# Reading a minibinder's interface with YbeY

A tryptophan on one helix of the target offers a broad aromatic face beside a strand and several histidines. The target is endoribonuclease YbeY from Thermodesulfobacteriota, and the binder is a 77-residue miniprotein. All structures and binding outcomes here come from computer prediction, not experiment.

Target sequence: MKISISDETGGLDGAYKSRLRKIAGTALKNLGLPSGTELSLSFINDRRMRELNREWRKIDRSTDVLSFPQGGGPDYTLLGDIVISIDTAKRHSGKYGNTLHDEIKKLIVHGILHLLGYDHKKKRDKEMMREKESRLMFSIKEL

Starting binder: RRRRIRRLIVRLIFLLRILRRMQGGKVIFYARDSDDDDDDDADEVVEVDFDPEFEPYFHKKLAKLMKELLKIIIEDN

The predicted pose of the binder on its target:
């Protein structure tokens, strides 16, 4: 797996980035994706996330994650882009009683499932995505 | 410096991937808003079709990034 990490915040050190690459790579492997699969992870602050939401959703607020699937072409191995606000993730980890690391893991898994086309707009699809999310989270729980 | 150049290149590549998606007719992405307390479907599927106003704005952002990158490259000479 080829996991590209961009950290605009400067708060993620190299060892932690390597840990996140292993987490994302393991999740992709457990989903049965080819070893040449590429994924882009971007970590930004709330200000940058608000800019993206303003541009794309016409709302002036932050969210924890945006997931942009890459349209398939014959030459593409890139699954897509996952953009995470560390600031929002920190607030949500406190709200939910989780560590920041656990919250970031959840956002990576959630984003990957969306890049693969899972959503939960319908009740049945919601239950299916939750089940897959839980299985992936269990497979990476020690990471 | 090298870190600033890398950040600009990463943003440029992201914008170019977005433009490629627009050439396919629309951009589809997922956003998570997790503040609805009785609802696990905080996710939103967003479709952005070609929009005359949105595309020029997006190209303006691309041009701004390219100018900033060129400025740094020229300064390093």
């Amino acid at each position: 797996m080829k996991i590209s990490i961009s950290d605009e915040t400067g708060g993620l050190d190299g060892a932690y980035k390597s840990r996140l690459r292993k987490i994302a790579g393991t999740a992709l492997k457990n989903l049965g994706l080819p070893s040449g699969t590429e994924l882009s992870l971007s970590f930004i602050n709330d200000r940058r996330m608000r800019e993206l939401n303003r541009e794309w959703r016409k709302i002036d607020r932050s969210t924890d994650v945006l997931s942009f699937p890459q349209g398939g072409g014959p030459d593409y191995t890139l699954l897509g882009d996952i953009v995470i606000s560390i600031d929002t993730a920190k607030r949500h980890s406190g709200k939910y009683g989780n560590t920041l690391h656990d919250e970031i893991k959840k956002l990576i898994v959630h984003g990957i499932l969306h890049l693969l086309g899972y959503d939960h707009k319908k009740k049945r699809d919601k239950e299916m995505m939750r089940e897959k999310e839980s299985r992936l989270m269990f497979s990476i729980k020690e990471l | 410096r090298r870190r600033r150049i890398r950040r600009l290149i990463v943003r440029l590549i992201f914008l170019l991937r977005i433009l490629r998606r627009m050439q396919g007719g629309k951009v589809i992405f997922y956003a998570r808003d997790s503040d609805d307390d009785d609802d696990d479907d905080a996710d939103e599927v967003v479709e952005v079709d070609f929009d005359p106003e949105f595309e020029p704005y997006f190209h303006k952002k691309l041009a701004k990034l390219m100018k900033e990158l060129l400025k740094i490259i020229i300064e390093d000479n």

Substitutions are always in the binder, and each variant is built on, and compared with, the best design so far.

## Phe29 to Trp, Val45 to Trp

Q: What happens with tryptophan at these positions in strands 1 and 2?

A: Predicted binding is reduced, and both are dropped. Phe29 lies against target Trp56, Arg57, Leu66 and Phe68, and Val45 against target Lys121. The variant cannot be placed reliably, so crowding by either larger ring is only a guess.

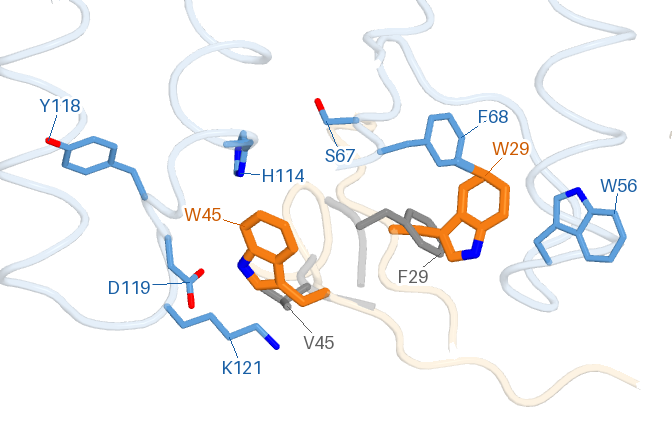
Phe29 to Trp and Val45 to Trp near target Trp56, Phe68 and Lys121, with old side chains gray, new ones orange and target residues blue. Each close-up shows one of several predicted models, with close polar atoms joined by dashes; the text counts only contacts that most of the models share.

## Arg32 to Tyr

Q: How does tyrosine fare here in strand 1?

A: It is predicted to be beneficial and is kept. Tyr32 gives up a salt bridge to target Asp64 but still contacts target Asp64, Val65, Leu107 and His110, and adds a backbone hydrogen bond to Asp64. Removing a positive charge near target Lys106 may also help.

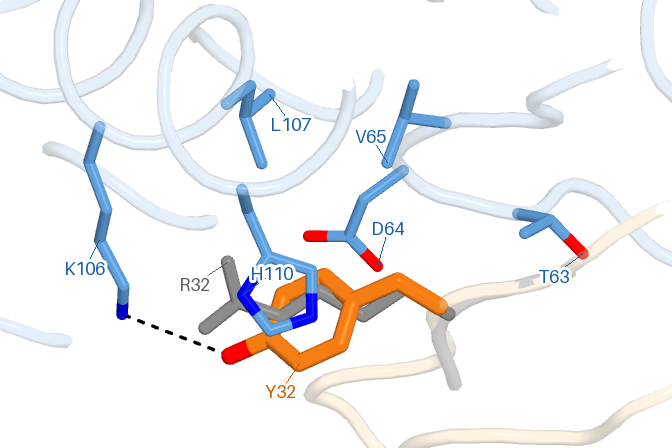
Arg32 to Tyr among target Asp64, Val65, Lys106, Leu107 and His110.

## Phe29 to Val, Phe54 to Lys

Q: What follows from replacing these phenylalanines in strand 1 and helix 2?

A: Predicted binding is improved, and both carry forward. Val29 still reaches target Trp56, Leu66 and Phe68, and valine generally suits strands. Lys54 brings only a like charge near target Lys58, so valine is the likelier contributor, though neither is tested alone.

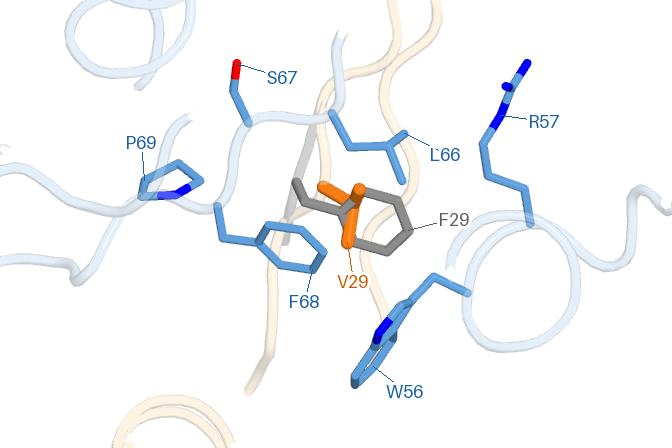
Phe29 to Val beside target Trp56, Leu66 and Phe68.

## Arg3 to Gln, Arg17 to Val, Val27 to Ile, Tyr30 to Arg

Q: How do these changes to the N-terminal loop, helix 1 and strand 1 fare?

A: The variant is a far poorer predicted binder and is discarded. No dependable complex emerges. Valine cannot reproduce Arg17's salt bridge to target Asp81, and arginine may fit poorly where Tyr30's ring meets target Pro69 and His114. Either could matter.

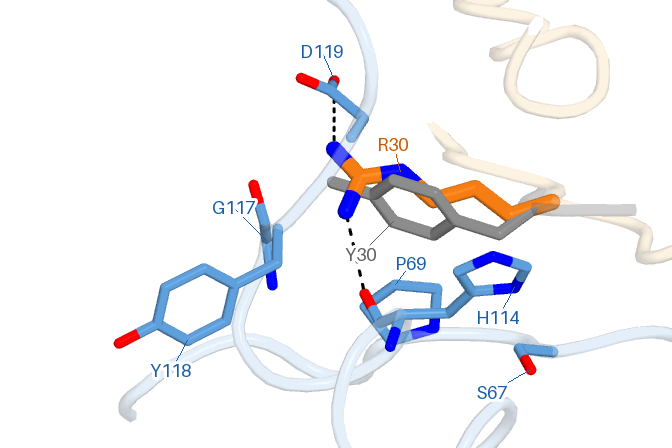
Tyr30 to Arg near target Ser67, Pro69 and His114.

## Phe14 to Tyr

Q: What does one added hydroxyl on helix 1 do?

A: Predicted binding is greatly reduced, so Phe14 stays. Its ring rests against target Phe68 and Asp81, whereas the tyrosine variant has no trustworthy placement. The site may lack room for the hydroxyl, or bury it without a suitable partner.

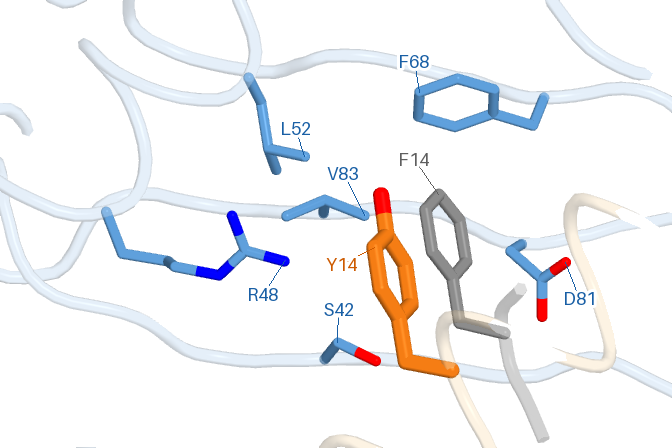
Phe14 to Tyr near target Leu52, Phe68, Asp81 and Val83.

## Phe14 to Tyr, Tyr30 to Phe, Ala31 to Gly, Lys61 to Leu

Q: What if Tyr14 comes with changes in strand 1 and helix 2?

A: This variant is much less likely to bind, by the model, and is set aside. Its position is again uncertain. Leucine forfeits Lys61's salt bridge to target Glu55, but Tyr14 alone causes a similar drop, so the other three cannot be judged.

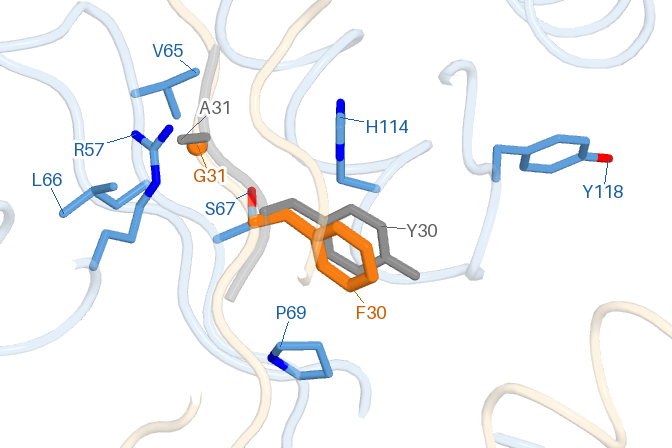
Tyr30 to Phe and Ala31 to Gly near target Arg57, Ser67, Pro69 and His114.

## Ile28 to Trp, Asp35 to Lys

Q: How do a larger strand 1 residue and a reversed loop charge fare?

A: The pair is predicted to weaken binding and is not kept. Trp28 touches target Pro69, as isoleucine does. Lys35 loses aspartate's salt bridge to target Lys95 and sits near target Arg61, making charge mismatch a plausible cause.

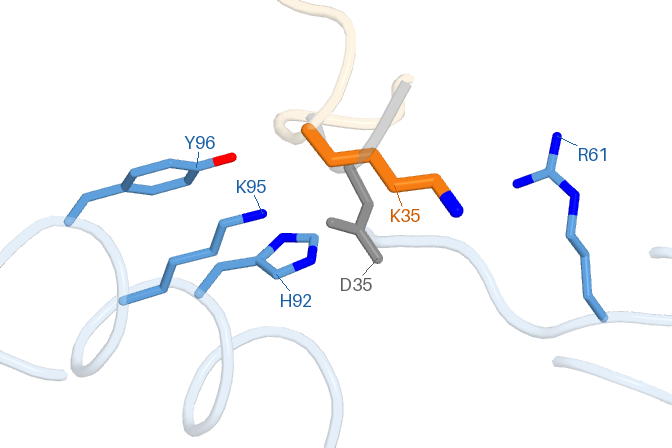
Asp35 to Lys near target Arg61, His92 and Lys95.

## Arg21 to Ser, Ser34 to Pro, Asp43 to His, Phe58 to Val

Q: What comes of these four scattered substitutions?

A: They are predicted to be deleterious together, and none is retained. On helix 1, Arg21 hydrogen-bonds to target Gln70 and the backbone of Phe68 and Pro69, and pairs with target Asp81. Serine only touches Gln70. Pro34 loses hydrogen bonds to target Asp64 and His92, while His43 trades target His110 and His114 for Asp119 and His120. Any of these could contribute.

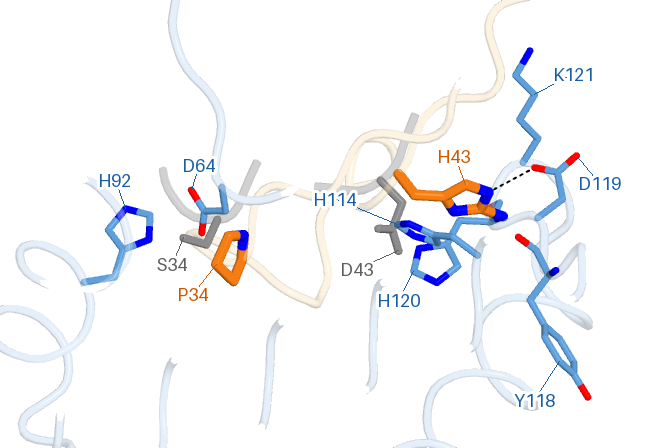
Asp43 to His and Ser34 to Pro near target Asp64, His92, Asp119 and His120.

## Arg7 to Val, Glu44 to Thr

Q: What does removing charges from helix 1 and strand 2 do?

A: It yields a better predicted binder, and both are adopted. Val7 keeps the contact with target Glu8, and Thr44 replaces a salt bridge to target Arg57 with a hydrogen bond. The contacts do not explain the gain, though threonine's preference for strands might.

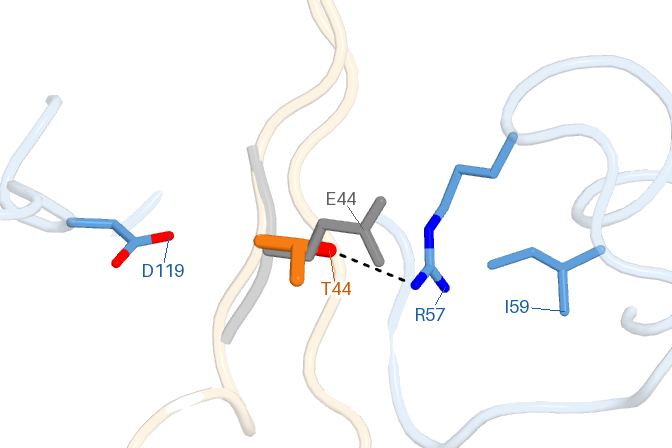
Glu44 to Thr beside target Arg57.

## Leu15 to Tyr, Met22 to Leu, Asp37 to Ala, Pro56 to Gln

Q: How do these changes to both helices and a loop fare?

A: They are predicted to strengthen binding, and all carry forward. None of the old residues holds a steady contact. Of the new ones, only Tyr15 does, hydrogen-bonding to target Arg48 and Glu55. It is the likeliest contributor, although the others could affect the fold.

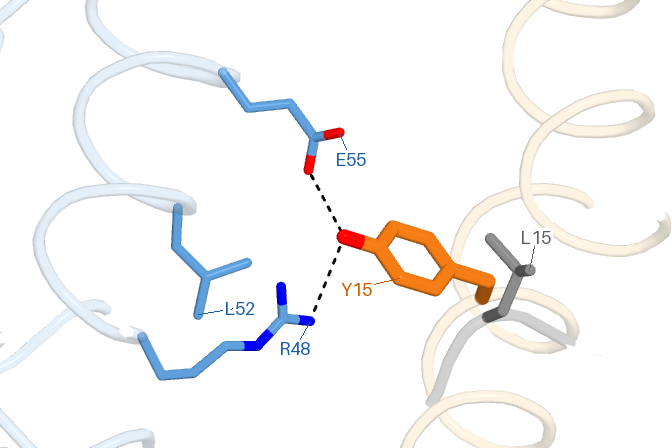
Leu15 to Tyr near target Arg48, Leu52 and Glu55.

## Arg21 to Lys, Lys61 to His

Q: What happens with these exchanges in helices 1 and 2?

A: Predicted binding is sharply reduced, and both are rejected. Lys21 makes only a hydrogen bond to the backbone of target Gln70, suggesting that its amine cannot replace arginine's branched donor group. His61 also loses the salt bridge to target Glu55, so the cost may be shared.

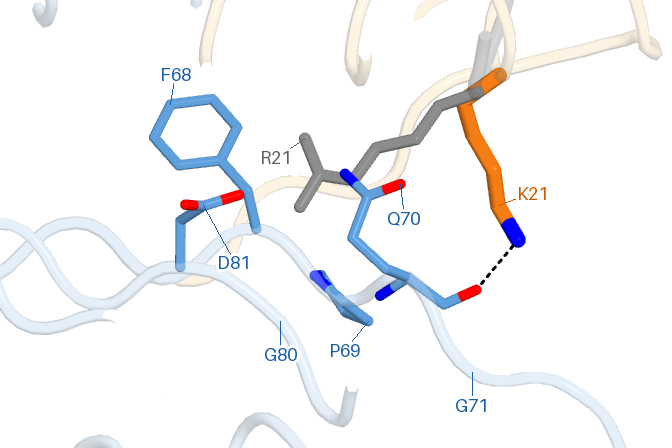
Arg21 to Lys near target Phe68, Pro69, Gln70 and Asp81.

## Arg11 to Leu, Arg21 to Ala, Ser34 to Pro, Leu70 to Ala

Q: What results from these nonpolar replacements in the helices and a loop?

A: The result is a much poorer predicted binder, which is discarded. Leu11 loses the salt bridge to target Glu8, Ala21 merely grazes target Gln70, and Pro34 cannot hydrogen-bond as serine does. Position 70 has no steady contact either way. The combined polar losses probably explain the drop.

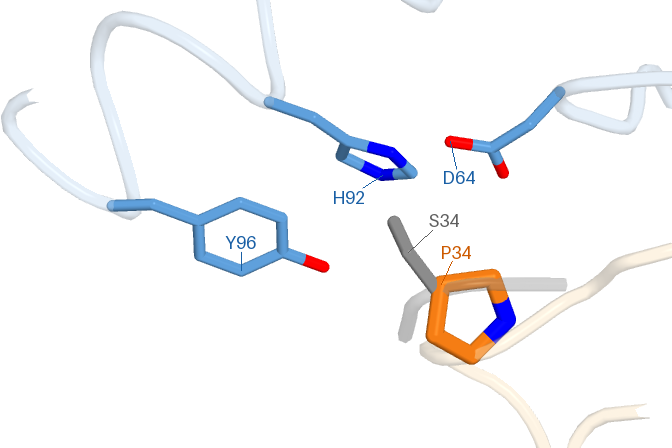
Ser34 to Pro beside target Asp64, His92 and Tyr96.

## Arg3 to Gln, Ala42 to Gln

Q: How does glutamine fare at two loop positions?

A: Predicted binding is essentially unchanged, so neither is kept. Gln3 adds hydrogen bonds to the backbone of target Asp7 and Glu8, while position 42 remains without a steady partner. Gln3 therefore seems an unlikely cause of the earlier drop that included it.

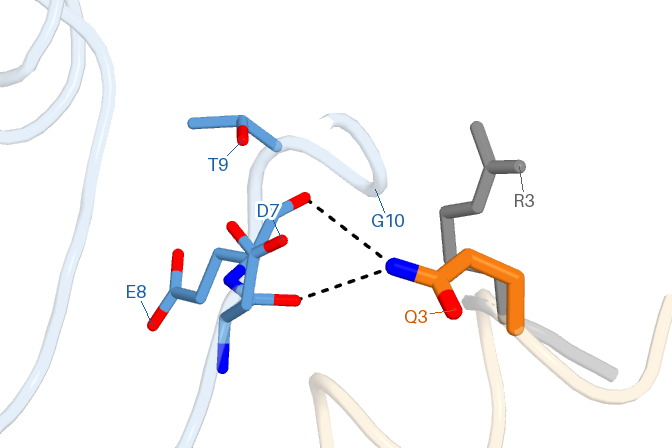
Arg3 to Gln near target Asp7, Glu8, Thr9 and Gly10.

## Val46 to Thr, Phe58 to Val

Q: What do these substitutions in strand 2 and helix 2 do?

A: Predicted binding is improved, and both are kept. Thr46 settles against target Arg57, which valine only brushes, and Val58 still meets target Trp56. Binder Phe14 and Val27 gain contacts with target Leu52 and Phe68, respectively, perhaps reflecting a closer fit. Val58's earlier appearance in a poorer variant shows why grouped substitutions are hard to judge individually.

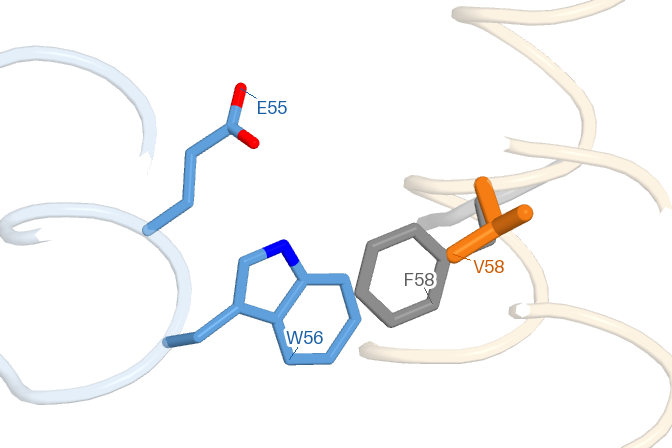
Phe58 to Val beside target Glu55 and Trp56.

## Arg1 to Gln, Ala31 to Phe, Asp43 to Glu, Glu47 to Ala

Q: How do these changes to the N-terminus and strands fare?

A: They are predicted to be neutral and are not adopted. Phe31 touches target Arg57, as alanine does, and positions 1 and 47 make no steady contact. Glu43 loses the hydrogen bonds to target His110 and His114, so these may be dispensable or offset elsewhere.

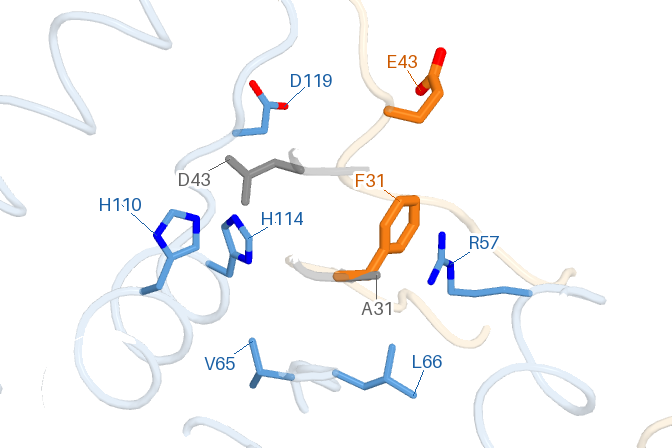
Ala31 to Phe and Asp43 to Glu near target Arg57, His110 and His114.

## Asp35 to Ser, Asp40 to Pro, Asp43 to Glu, Tyr57 to Phe

Q: What if Glu43 comes with changes in the loop and helix 2?

A: Predicted binding stays about the same, as does the best design so far. Ser35 loses the salt bridge to target Lys95, Phe57 loses a hydrogen bond to target Glu55, and Pro40 has no steady contact. Here Glu43 bonds to target His110, His114 and His120, possibly compensating.

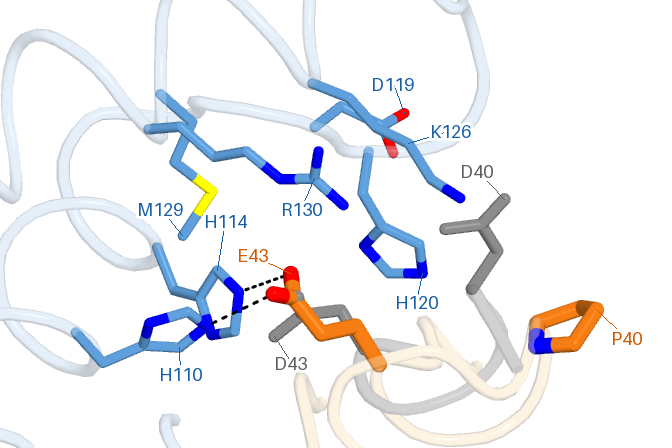
Asp43 to Glu and Asp40 to Pro near target His110, His114, His120 and Lys126.

## What this target wants

The best design overall is the variant that introduces Thr46 and Val58. It is a far better predicted binder than the start, with a confidently modelled interface.

Final binder: RRRRIRVLIVRLIFYLRILRRLQGGKVIVYAYDSDDADDDDADTVTEVDFDPEKEQYVHKKLAKLMKELLKIIIEDN

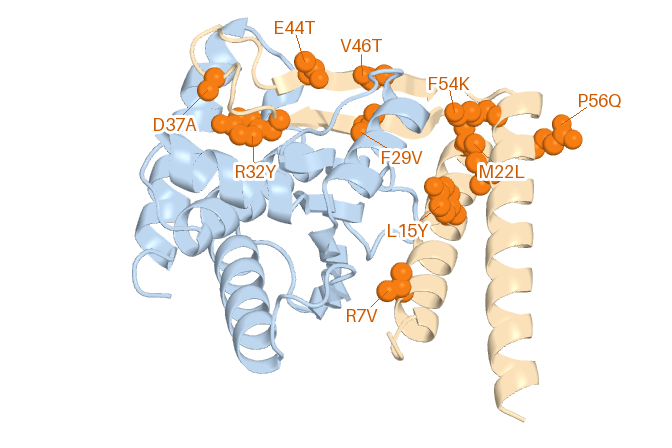
The final complex, with the target pale blue, the binder pale orange and side chains that differ from the start as orange spheres.

The predictions favor a nonpolar cover for target Trp56 and Phe68, supplied by binder Phe14, Ile18, Val27, Val29 and Val58. Strand 1 pairs with the target's backbone through Tyr30 and Tyr32. The clearest single-substitution lessons are phenylalanine at 14 and tyrosine over arginine at 32.

Evidence from grouped substitutions favors arginine at 21 for target Gln70, Asp81 and the nearby backbone, tyrosine at 15 for target Arg48 and Glu55, and threonines at 44 and 46 beside target Arg57. It also supports keeping Ser34's hydrogen bonds and the salt bridges of Arg11, Arg17 and Lys61.

The predictions argue against tyrosine at 14 and, less certainly, against replacing Arg21, proline at 34, lysine at 35, and tryptophans together at 29 and 45.